Engineer: What surface does this minibinder cover on the archaeal large ribosomal subunit protein uL14?

The target is: MGTRRKLGRKRIVKPRTSYGVSNGSRLFITDNSGAKIAKIINVDHTKTRQRRLPKATVGDVVTVTIKKGKPELRGNILKAVVVRQRRIFRRIDGTRLCFEDNAGVIITPEGDPKGTEIRGPIAREAAEMFPRLASISSLIV

The starting binder is: PHIILLPGKDGNDLFVDEREIKVEVFKDGSIVYILPDSVTDEQFYAFKREFLRLNRIERELNGQ

Predicted complex (target, then binder):
């Protein structure tokens, strides 16, 4: 008999993650999409068993309404990636960091950035999950 | 020995204290805090409060 154990039995070790934003939180939109400020209305965890968790951290996709920006964007429901958060979060390697604001980047449903440029730093977690964000970022921390 | 200033990436300022808490200050005013595992959240918040106080004073003195 091999050492391979039966599939479907697993220990779920939740990452020690400090979620920095939730439903109702505001994000500064740090791209050039035309949006400036968005409000989170839903957190998208479609790829995890945490679908009902109303909290997000860097690298997570959220559904937002645009509160400030170009008139054609205001009030629209869009997807965004959280790229910065104020609350301290832990990386897989044990490093802890935080930013001074909560920020996001607008994406299409396919996961591509709507803008062509990202201002300021973005968390490595967002860049790893969304390589197209990395390609338009000059500062990945 | 407390906080030293080093050149950061892309012309950012990098501040490092004796506990290796790192602060990267970007040209647009954005700030990233990087904490070693040995530093508690409470120690960090005390550091952050002092760092922001000192950084404001330094800006006022060098406000050219």
């Amino acid at each position: 008999m091999g050492t391979r154990r039966k599939l479907g039995r697993k220990r779920i070790v939740k990452p020690r993650t400090s979620y920095g934003v939730s439903n109702g939180s505001r994000l500064f939109i740090t791209d050039n999409s035309g949006a400036k400020i968005a409000k989170i209305i839903n957190v998208d965890h479609t790829k995890t068993r945490q679908r009902r968790l109303p909290k997000a951290t860097v690298g997570d996709v959220v559904t937002v309404t645009i509160k400030k920006g170009k008139p054609e964007l205001r009030g629209n429901i869009l997807k965004a990636v959280v790229v910065r958060q104020r609350r301290i979060f832990r990386r897989i390697d044990g490093t802890r960091l935080c930013f001074e604001d909560n920020a996001g980047v607008i994406i299409t449903p396919e996961g591509d950035p709507k803008g062509t440029e990202i201002r300021g730093p973005i968390a490595r977690e967002a860049a790893e999950m969304f390589p197209r964000l990395a390609s338009i970022s000059s500062l990945i921390v | 020995p407390h906080i030293i200033l080093l050149p950061g990436k892309d012309g950012n300022d990098l501040f490092v204290d004796e506990r290796e808490i790192k602060v990267e200050v970007f040209k647009d005013g954005s700030i990233v805090y990087i904490l070693p595992d040995s530093v508690t959240d409470e120690q960090f918040y005390a550091f952050k409060r002092e760092f922001l106080r000192l950084n404001r004073i330094e800006r006022e003195l060098n406000g050219q």

Analyst: It covers a target strand running from G94 to F99, the hydrophobic I88, P121, L139 and V141 nearby, and charged residues including R86, R90 and E100. The binder's fourth strand pairs with that target strand, and its helix lies against I88. The structures are models, and any gain, loss or retention of binding is assessed by computation rather than measured. Each mutant is compared with the parent sequence, meaning the best design so far.

Engineer: What happens in the binder with Y to R at position 33, I to V at 34 and Y to W at 45?

Analyst: This mutant is predicted to bind far worse. In the parent sequence, Y33 pairs with and rests against target C98, I34 skims the same strand, and Y45 meets target I88. The mutant cannot be placed reliably, and no single replacement can be blamed.

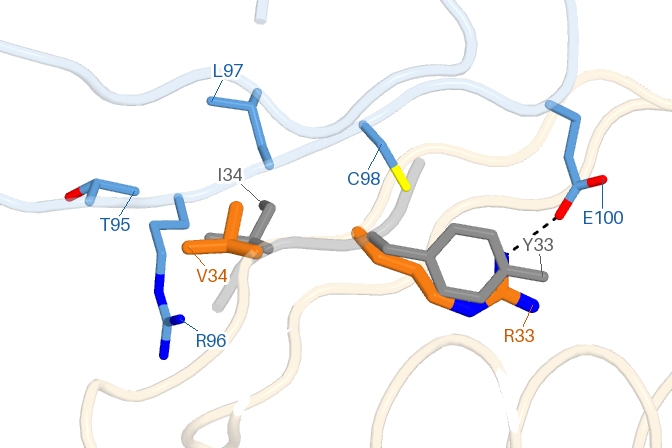
Y to R at position 33 and I to V at 34 near target L97, C98 and E100, with old side chains gray, new ones orange and target residues blue. The close-ups each come from a single predicted structure, whose polar contacts are dashed; the text follows the consensus of the predictions, so the two can differ.

Engineer: And D to Y at position 37?

Analyst: That is predicted to be tolerated. This loop residue gives up a salt bridge with target R90, and tyrosine only grazes G94 and R96, so the bridge seems dispensable. The parent sequence stays.

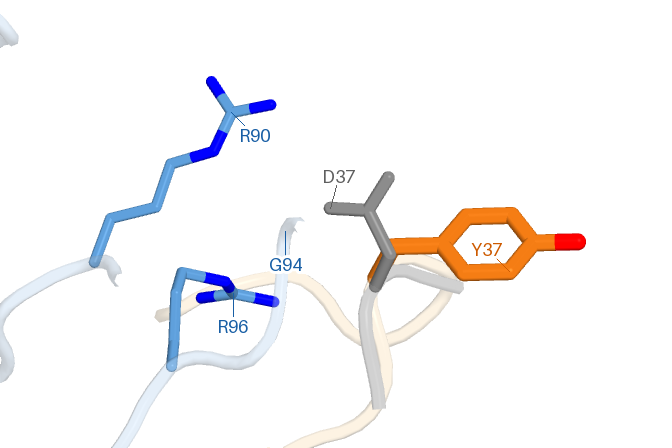
D to Y at position 37, with target R90, G94 and R96.

Engineer: How about I to R at position 34 with F to Y at 44?

Analyst: Predicted affinity decreases. Binder I34 sits by target L97, and the helix residue F44 lies against I88 and C98. Added polarity may suit these greasy neighbours poorly, but there is no dependable model of the mutant complex.

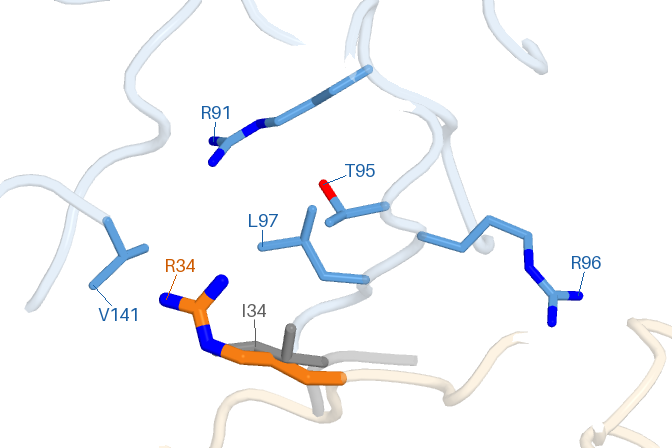
I to R at position 34, near target T95, R96 and L97.

Engineer: What does L to F at position 35 do?

Analyst: It is predicted to be advantageous and is carried forward. Both residues lie against target I88 and R96 and share backbone hydrogen bonding with R96. Nearby, binder I34 now settles on target L97, and D37 gains a backbone bond to G94 and a salt bridge with R96, while P36 loses its bond to R96. The strand may simply sit better.

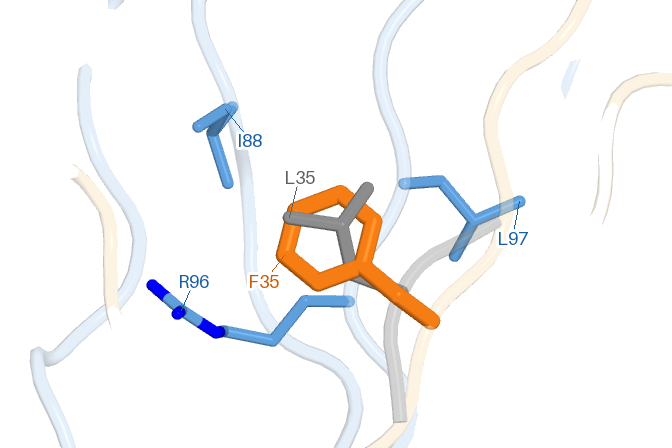
L to F at position 35, with target I88, R96 and L97.

Engineer: What of Y to K at position 33, P to Q at 36 and D to W at 41?

Analyst: Together they are predicted to be very damaging. They remove the tyrosine that hydrogen-bonds to target E100 and the aspartate that pairs with target R96; the proline makes little contact. Those losses could matter, though the mutant's placement is uncertain.

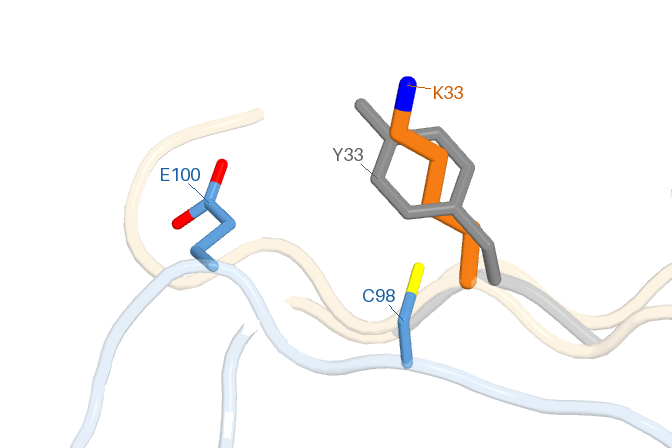
Y to K at position 33, beside target C98 and E100.

Engineer: And F to V at position 26?

Analyst: It is predicted to bind worse. From the binder's third strand, phenylalanine spans target P121, L139 and V141. Valine reaches only P121, apparently too small to cover this hydrophobic patch.

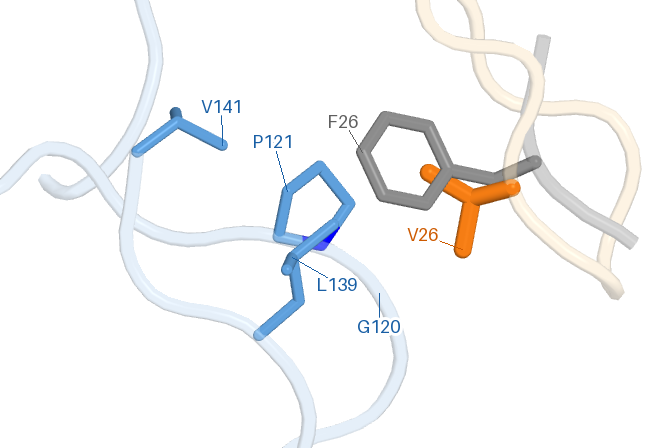
F to V at position 26, with target P121, L139 and V141.

Engineer: How does F to M at position 35 fare?

Analyst: Predicted affinity is about unchanged, and phenylalanine stays. Methionine keeps the contacts with target R96 but leaves I88, which binder D41 now touches, and binder I34 eases off target L97. An aromatic ring seems optional here.

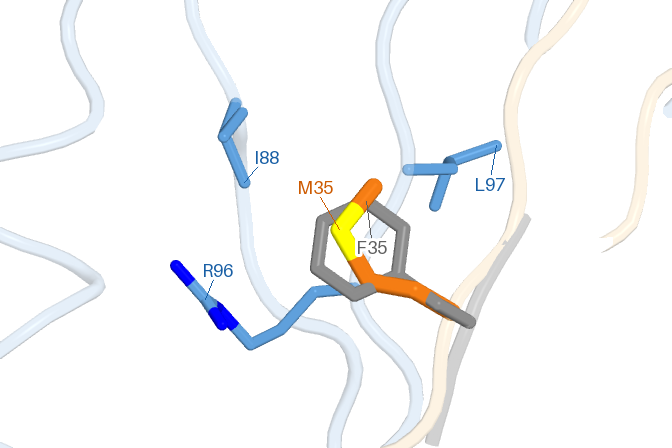
F to M at position 35, near target I88, R96 and L97.

Engineer: What about V to A at position 32 with I to M at 34?

Analyst: Predicted affinity increases, and both enter the parent sequence. Alanine keeps target F99 but lets go of V141, while methionine reaches T95 as well as L97. Binder I31 gains a backbone hydrogen bond with target E100, which suggests more extensive strand pairing.

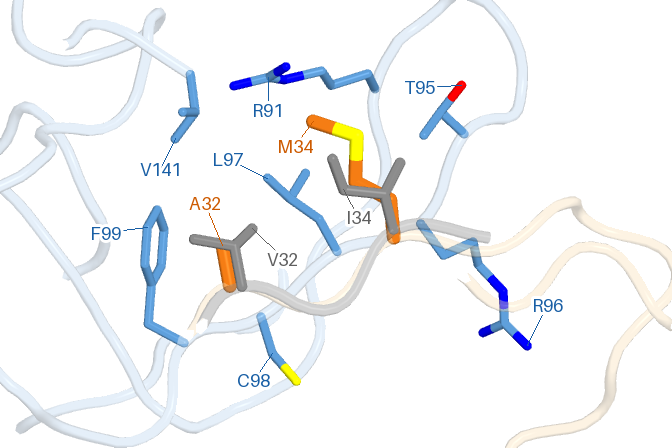
V to A at position 32 and I to M at 34, with target T95, L97, F99 and V141.

Engineer: And K to I at position 48?

Analyst: That is predicted to be severely damaging, with no trustworthy bound arrangement. This helix lysine sits near the like-charged target R86 but forms a salt bridge with E100. Isoleucine cannot, and probably fits poorly among these charges.

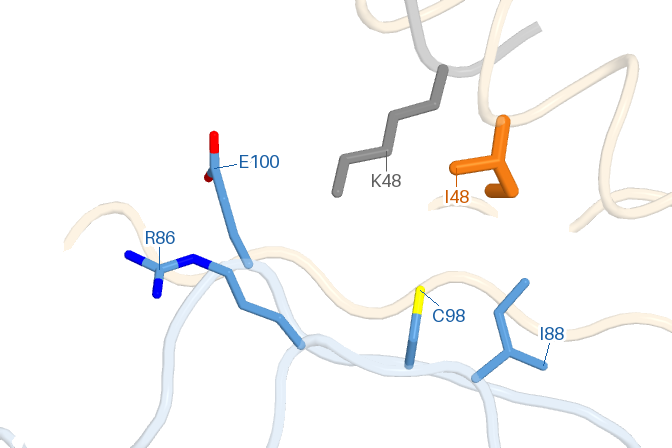
K to I at position 48, near target R86 and E100.

Engineer: What follows from D to Y at position 10, D to G at 28 and F to E at 35?

Analyst: Predicted affinity decreases sharply. The two loop aspartates only brush the target, whereas binder F35 rests on target I88 and R96. A charge beside I88 may be costly, but the mutant's contacts are unresolved and the replacements cannot be separated.

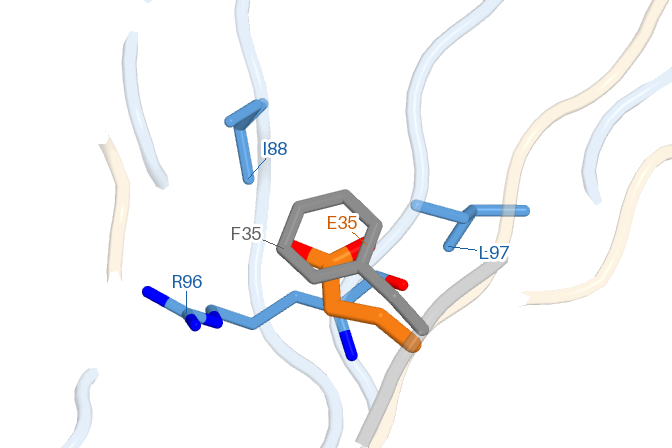
F to E at position 35, with target I88, R96 and L97.

Engineer: How about S to T at position 30, K to R at 48 and E to H at 58?

Analyst: This mutant is predicted to bind better and becomes the parent sequence. Threonine keeps target P121 and adds R84, arginine preserves the salt bridge with E100, and binder L52 now meets E100 too. Position 58 has no lasting contact either way. The credit belongs to the set.

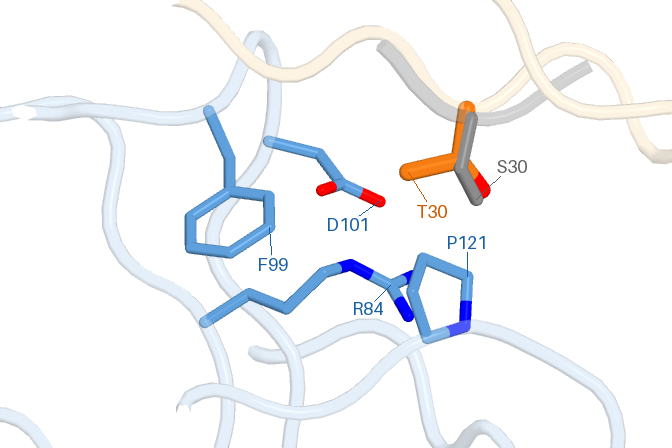
S to T at position 30, near target R84 and P121.

Engineer: And M to D at position 34, V to W at 39 and R to N at 48?

Analyst: It is predicted to bind much worse, and its position on the target is unclear. The parent sequence has M34 against target T95 and L97, the V39 backbone bonded to R96, and R48 paired with E100. Losing both a hydrophobic contact and a charge pair is a plausible cause.

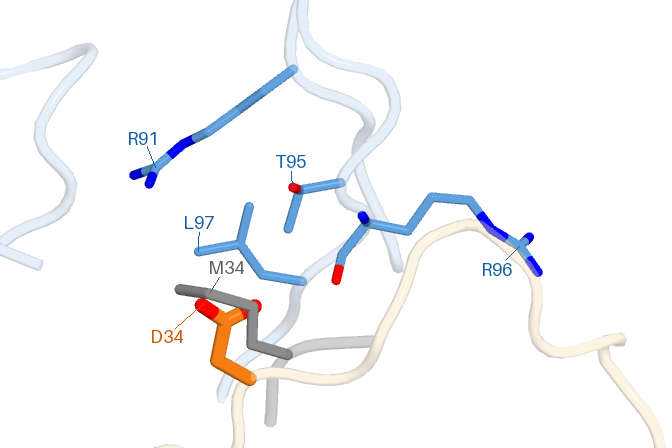
M to D at position 34, laid onto the parent sequence's pose near target T95 and L97.

Engineer: What does M to I at position 34 do?

Analyst: It is predicted to be tolerated, though methionine stays. Isoleucine holds target L97 and loses T95. Since restoring it makes little difference, the earlier paired gain may owe more to binder A32.

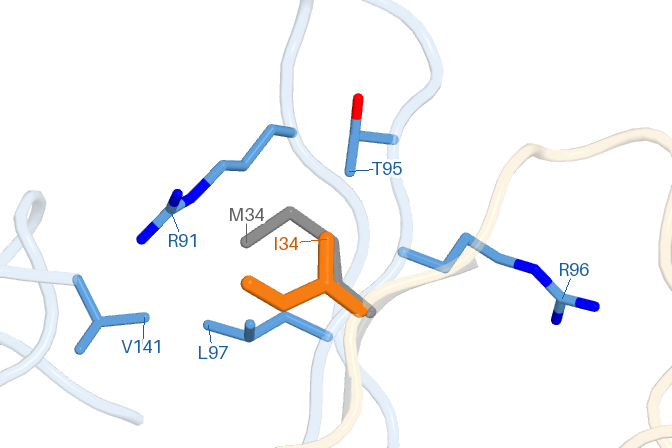
M to I at position 34, with target T95 and L97.

Engineer: What of D to S at position 28, A to L at 32 and R to M at 48?

Analyst: The combination is predicted to be damaging. Position 28 remains peripheral, and leucine adds target L97 and V141 to F99, but methionine forfeits the E100 salt bridge. Binder Y33 also loses target E100, and M34 loses T95. The extra hydrophobic contact apparently does not compensate.

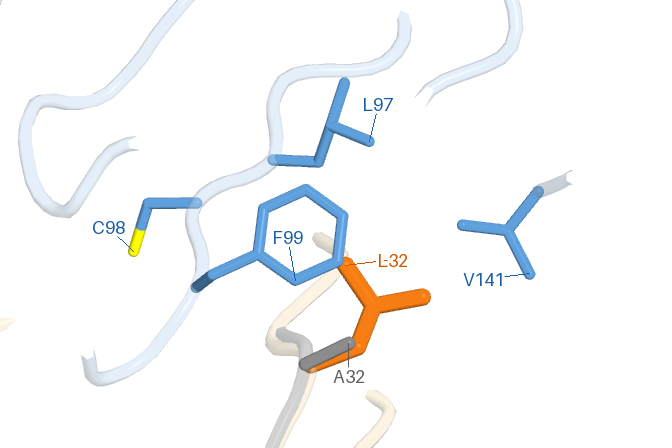
A to L at position 32, among target L97, F99 and V141.

Engineer: And Y to T at position 33, M to Y at 34 and R to H at 48?

Analyst: Predicted affinity decreases greatly. Threonine retains the backbone bond to target C98 but none of tyrosine's side-chain contacts. Y34 keeps target L97 without T95, histidine offers E100 a hydrogen bond instead of a salt bridge, and binder L52 leaves E100. Backbone pairing alone seems insufficient.

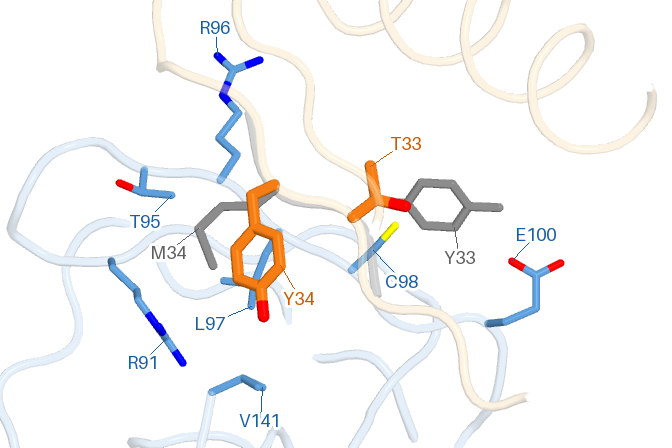
Y to T at position 33 and M to Y at 34, with target T95, L97, C98 and E100.

Engineer: How does I to R at position 4 fare?

Analyst: Predicted binding holds steady, so the parent sequence stands. Neither residue at this first-strand position engages the target consistently.

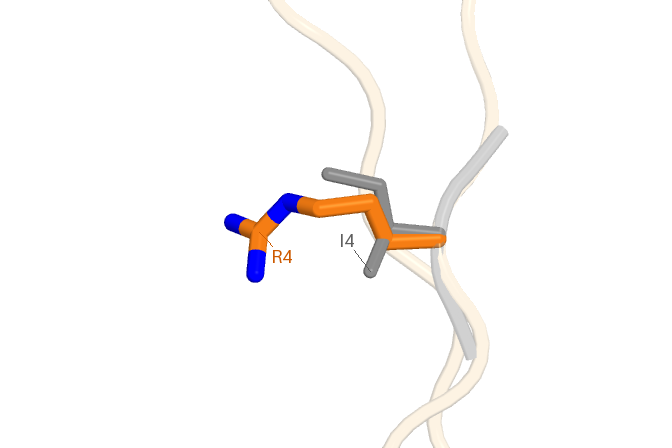
I to R at position 4, with no target residue close enough to draw.

Engineer: What about V to A at position 23?

Analyst: It is predicted to bind far better and is carried forward. This third-strand position has no stable target contact before or after. Binder Y33 gains target F99 and L52 loses E100, but these shifts do not explain so large a gain.

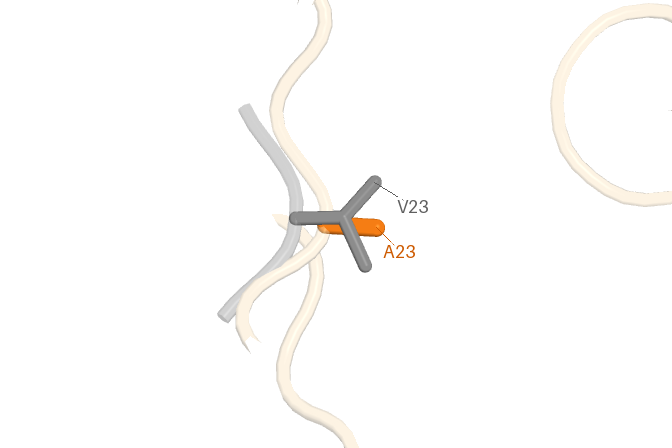
V to A at position 23, with no target residue in drawing range.

Engineer: And F to I at position 26?

Analyst: That is predicted to be highly damaging, leaving no reliable bound model. As valine also fares worse, target P121, L139 and V141 seem to favor a broad ring over a shorter, branched side chain.

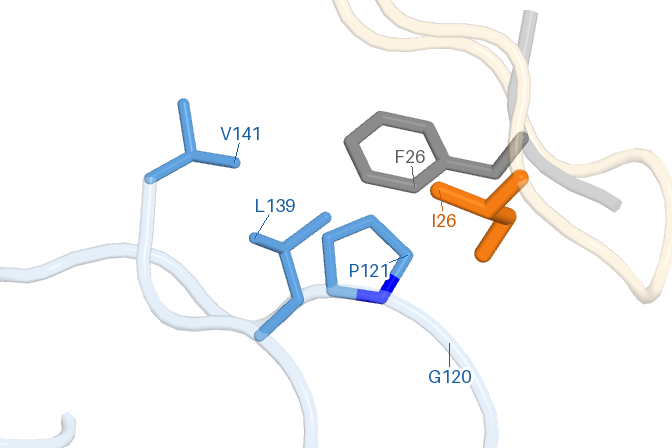
F to I at position 26, near target P121, L139 and V141.

Engineer: What does L to V at position 6 do?

Analyst: It is predicted to be tolerated but is not adopted. Neither side chain makes persistent target contact from this spot on the first strand.

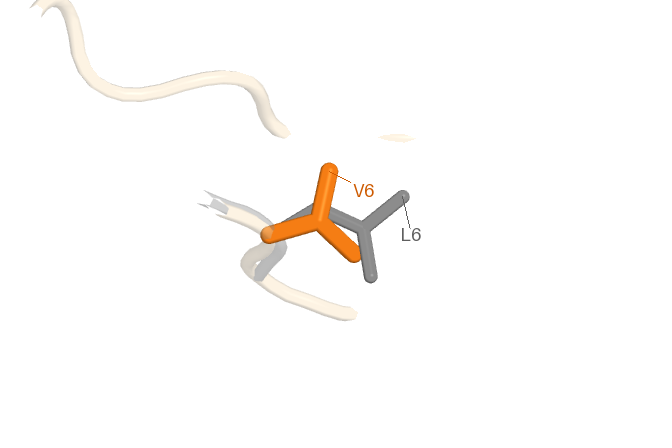
L to V at position 6, with no target residue near enough to show.

Engineer: Which design is best overall?

Analyst: The one with A23, T30, A32, M34, F35, R48 and H58, which is predicted to bind far better than the start, with a confidently modelled interface.

Its sequence is: PHIILLPGKDGNDLFVDEREIKAEVFKDGTIAYMFPDSVTDEQFYAFRREFLRLNRIHRELNGQ

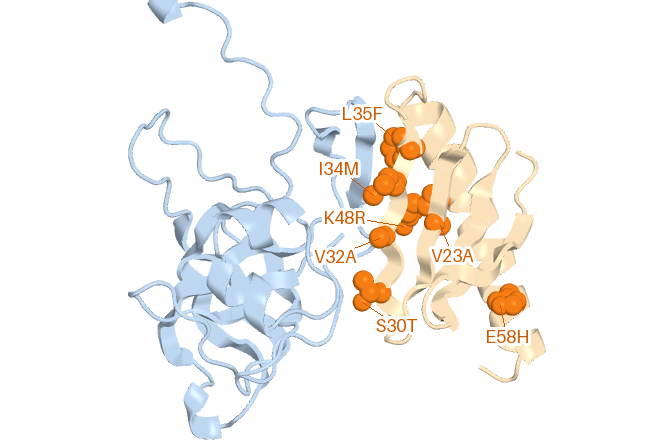
The whole final complex, with the target pale blue, the binder pale orange and side chains that differ from the start as orange spheres.

Engineer: What does this target want from a binder?

Analyst: The predictions favor a strand and adjoining loop whose positions 31, 33, 35 and 37 pair with the backbone of target E100, C98, R96 and G94. Along it they favor probably a small residue at 32 and tyrosine at 33, with methionine or isoleucine at 34 and phenylalanine or methionine at 35. Around it they favor phenylalanine at 26 over the hydrophobic patch, lysine or arginine at 48 facing target E100, and alanine at 23, away from the interface. Binder F44 and Y45 cover target I88, though neither is varied alone.

They argue against valine or isoleucine at 26 and against losing the positive charge at 48. Less certainly, because those mutants carry several replacements, they also discourage giving up Y33 or putting a charge at 34 or 35.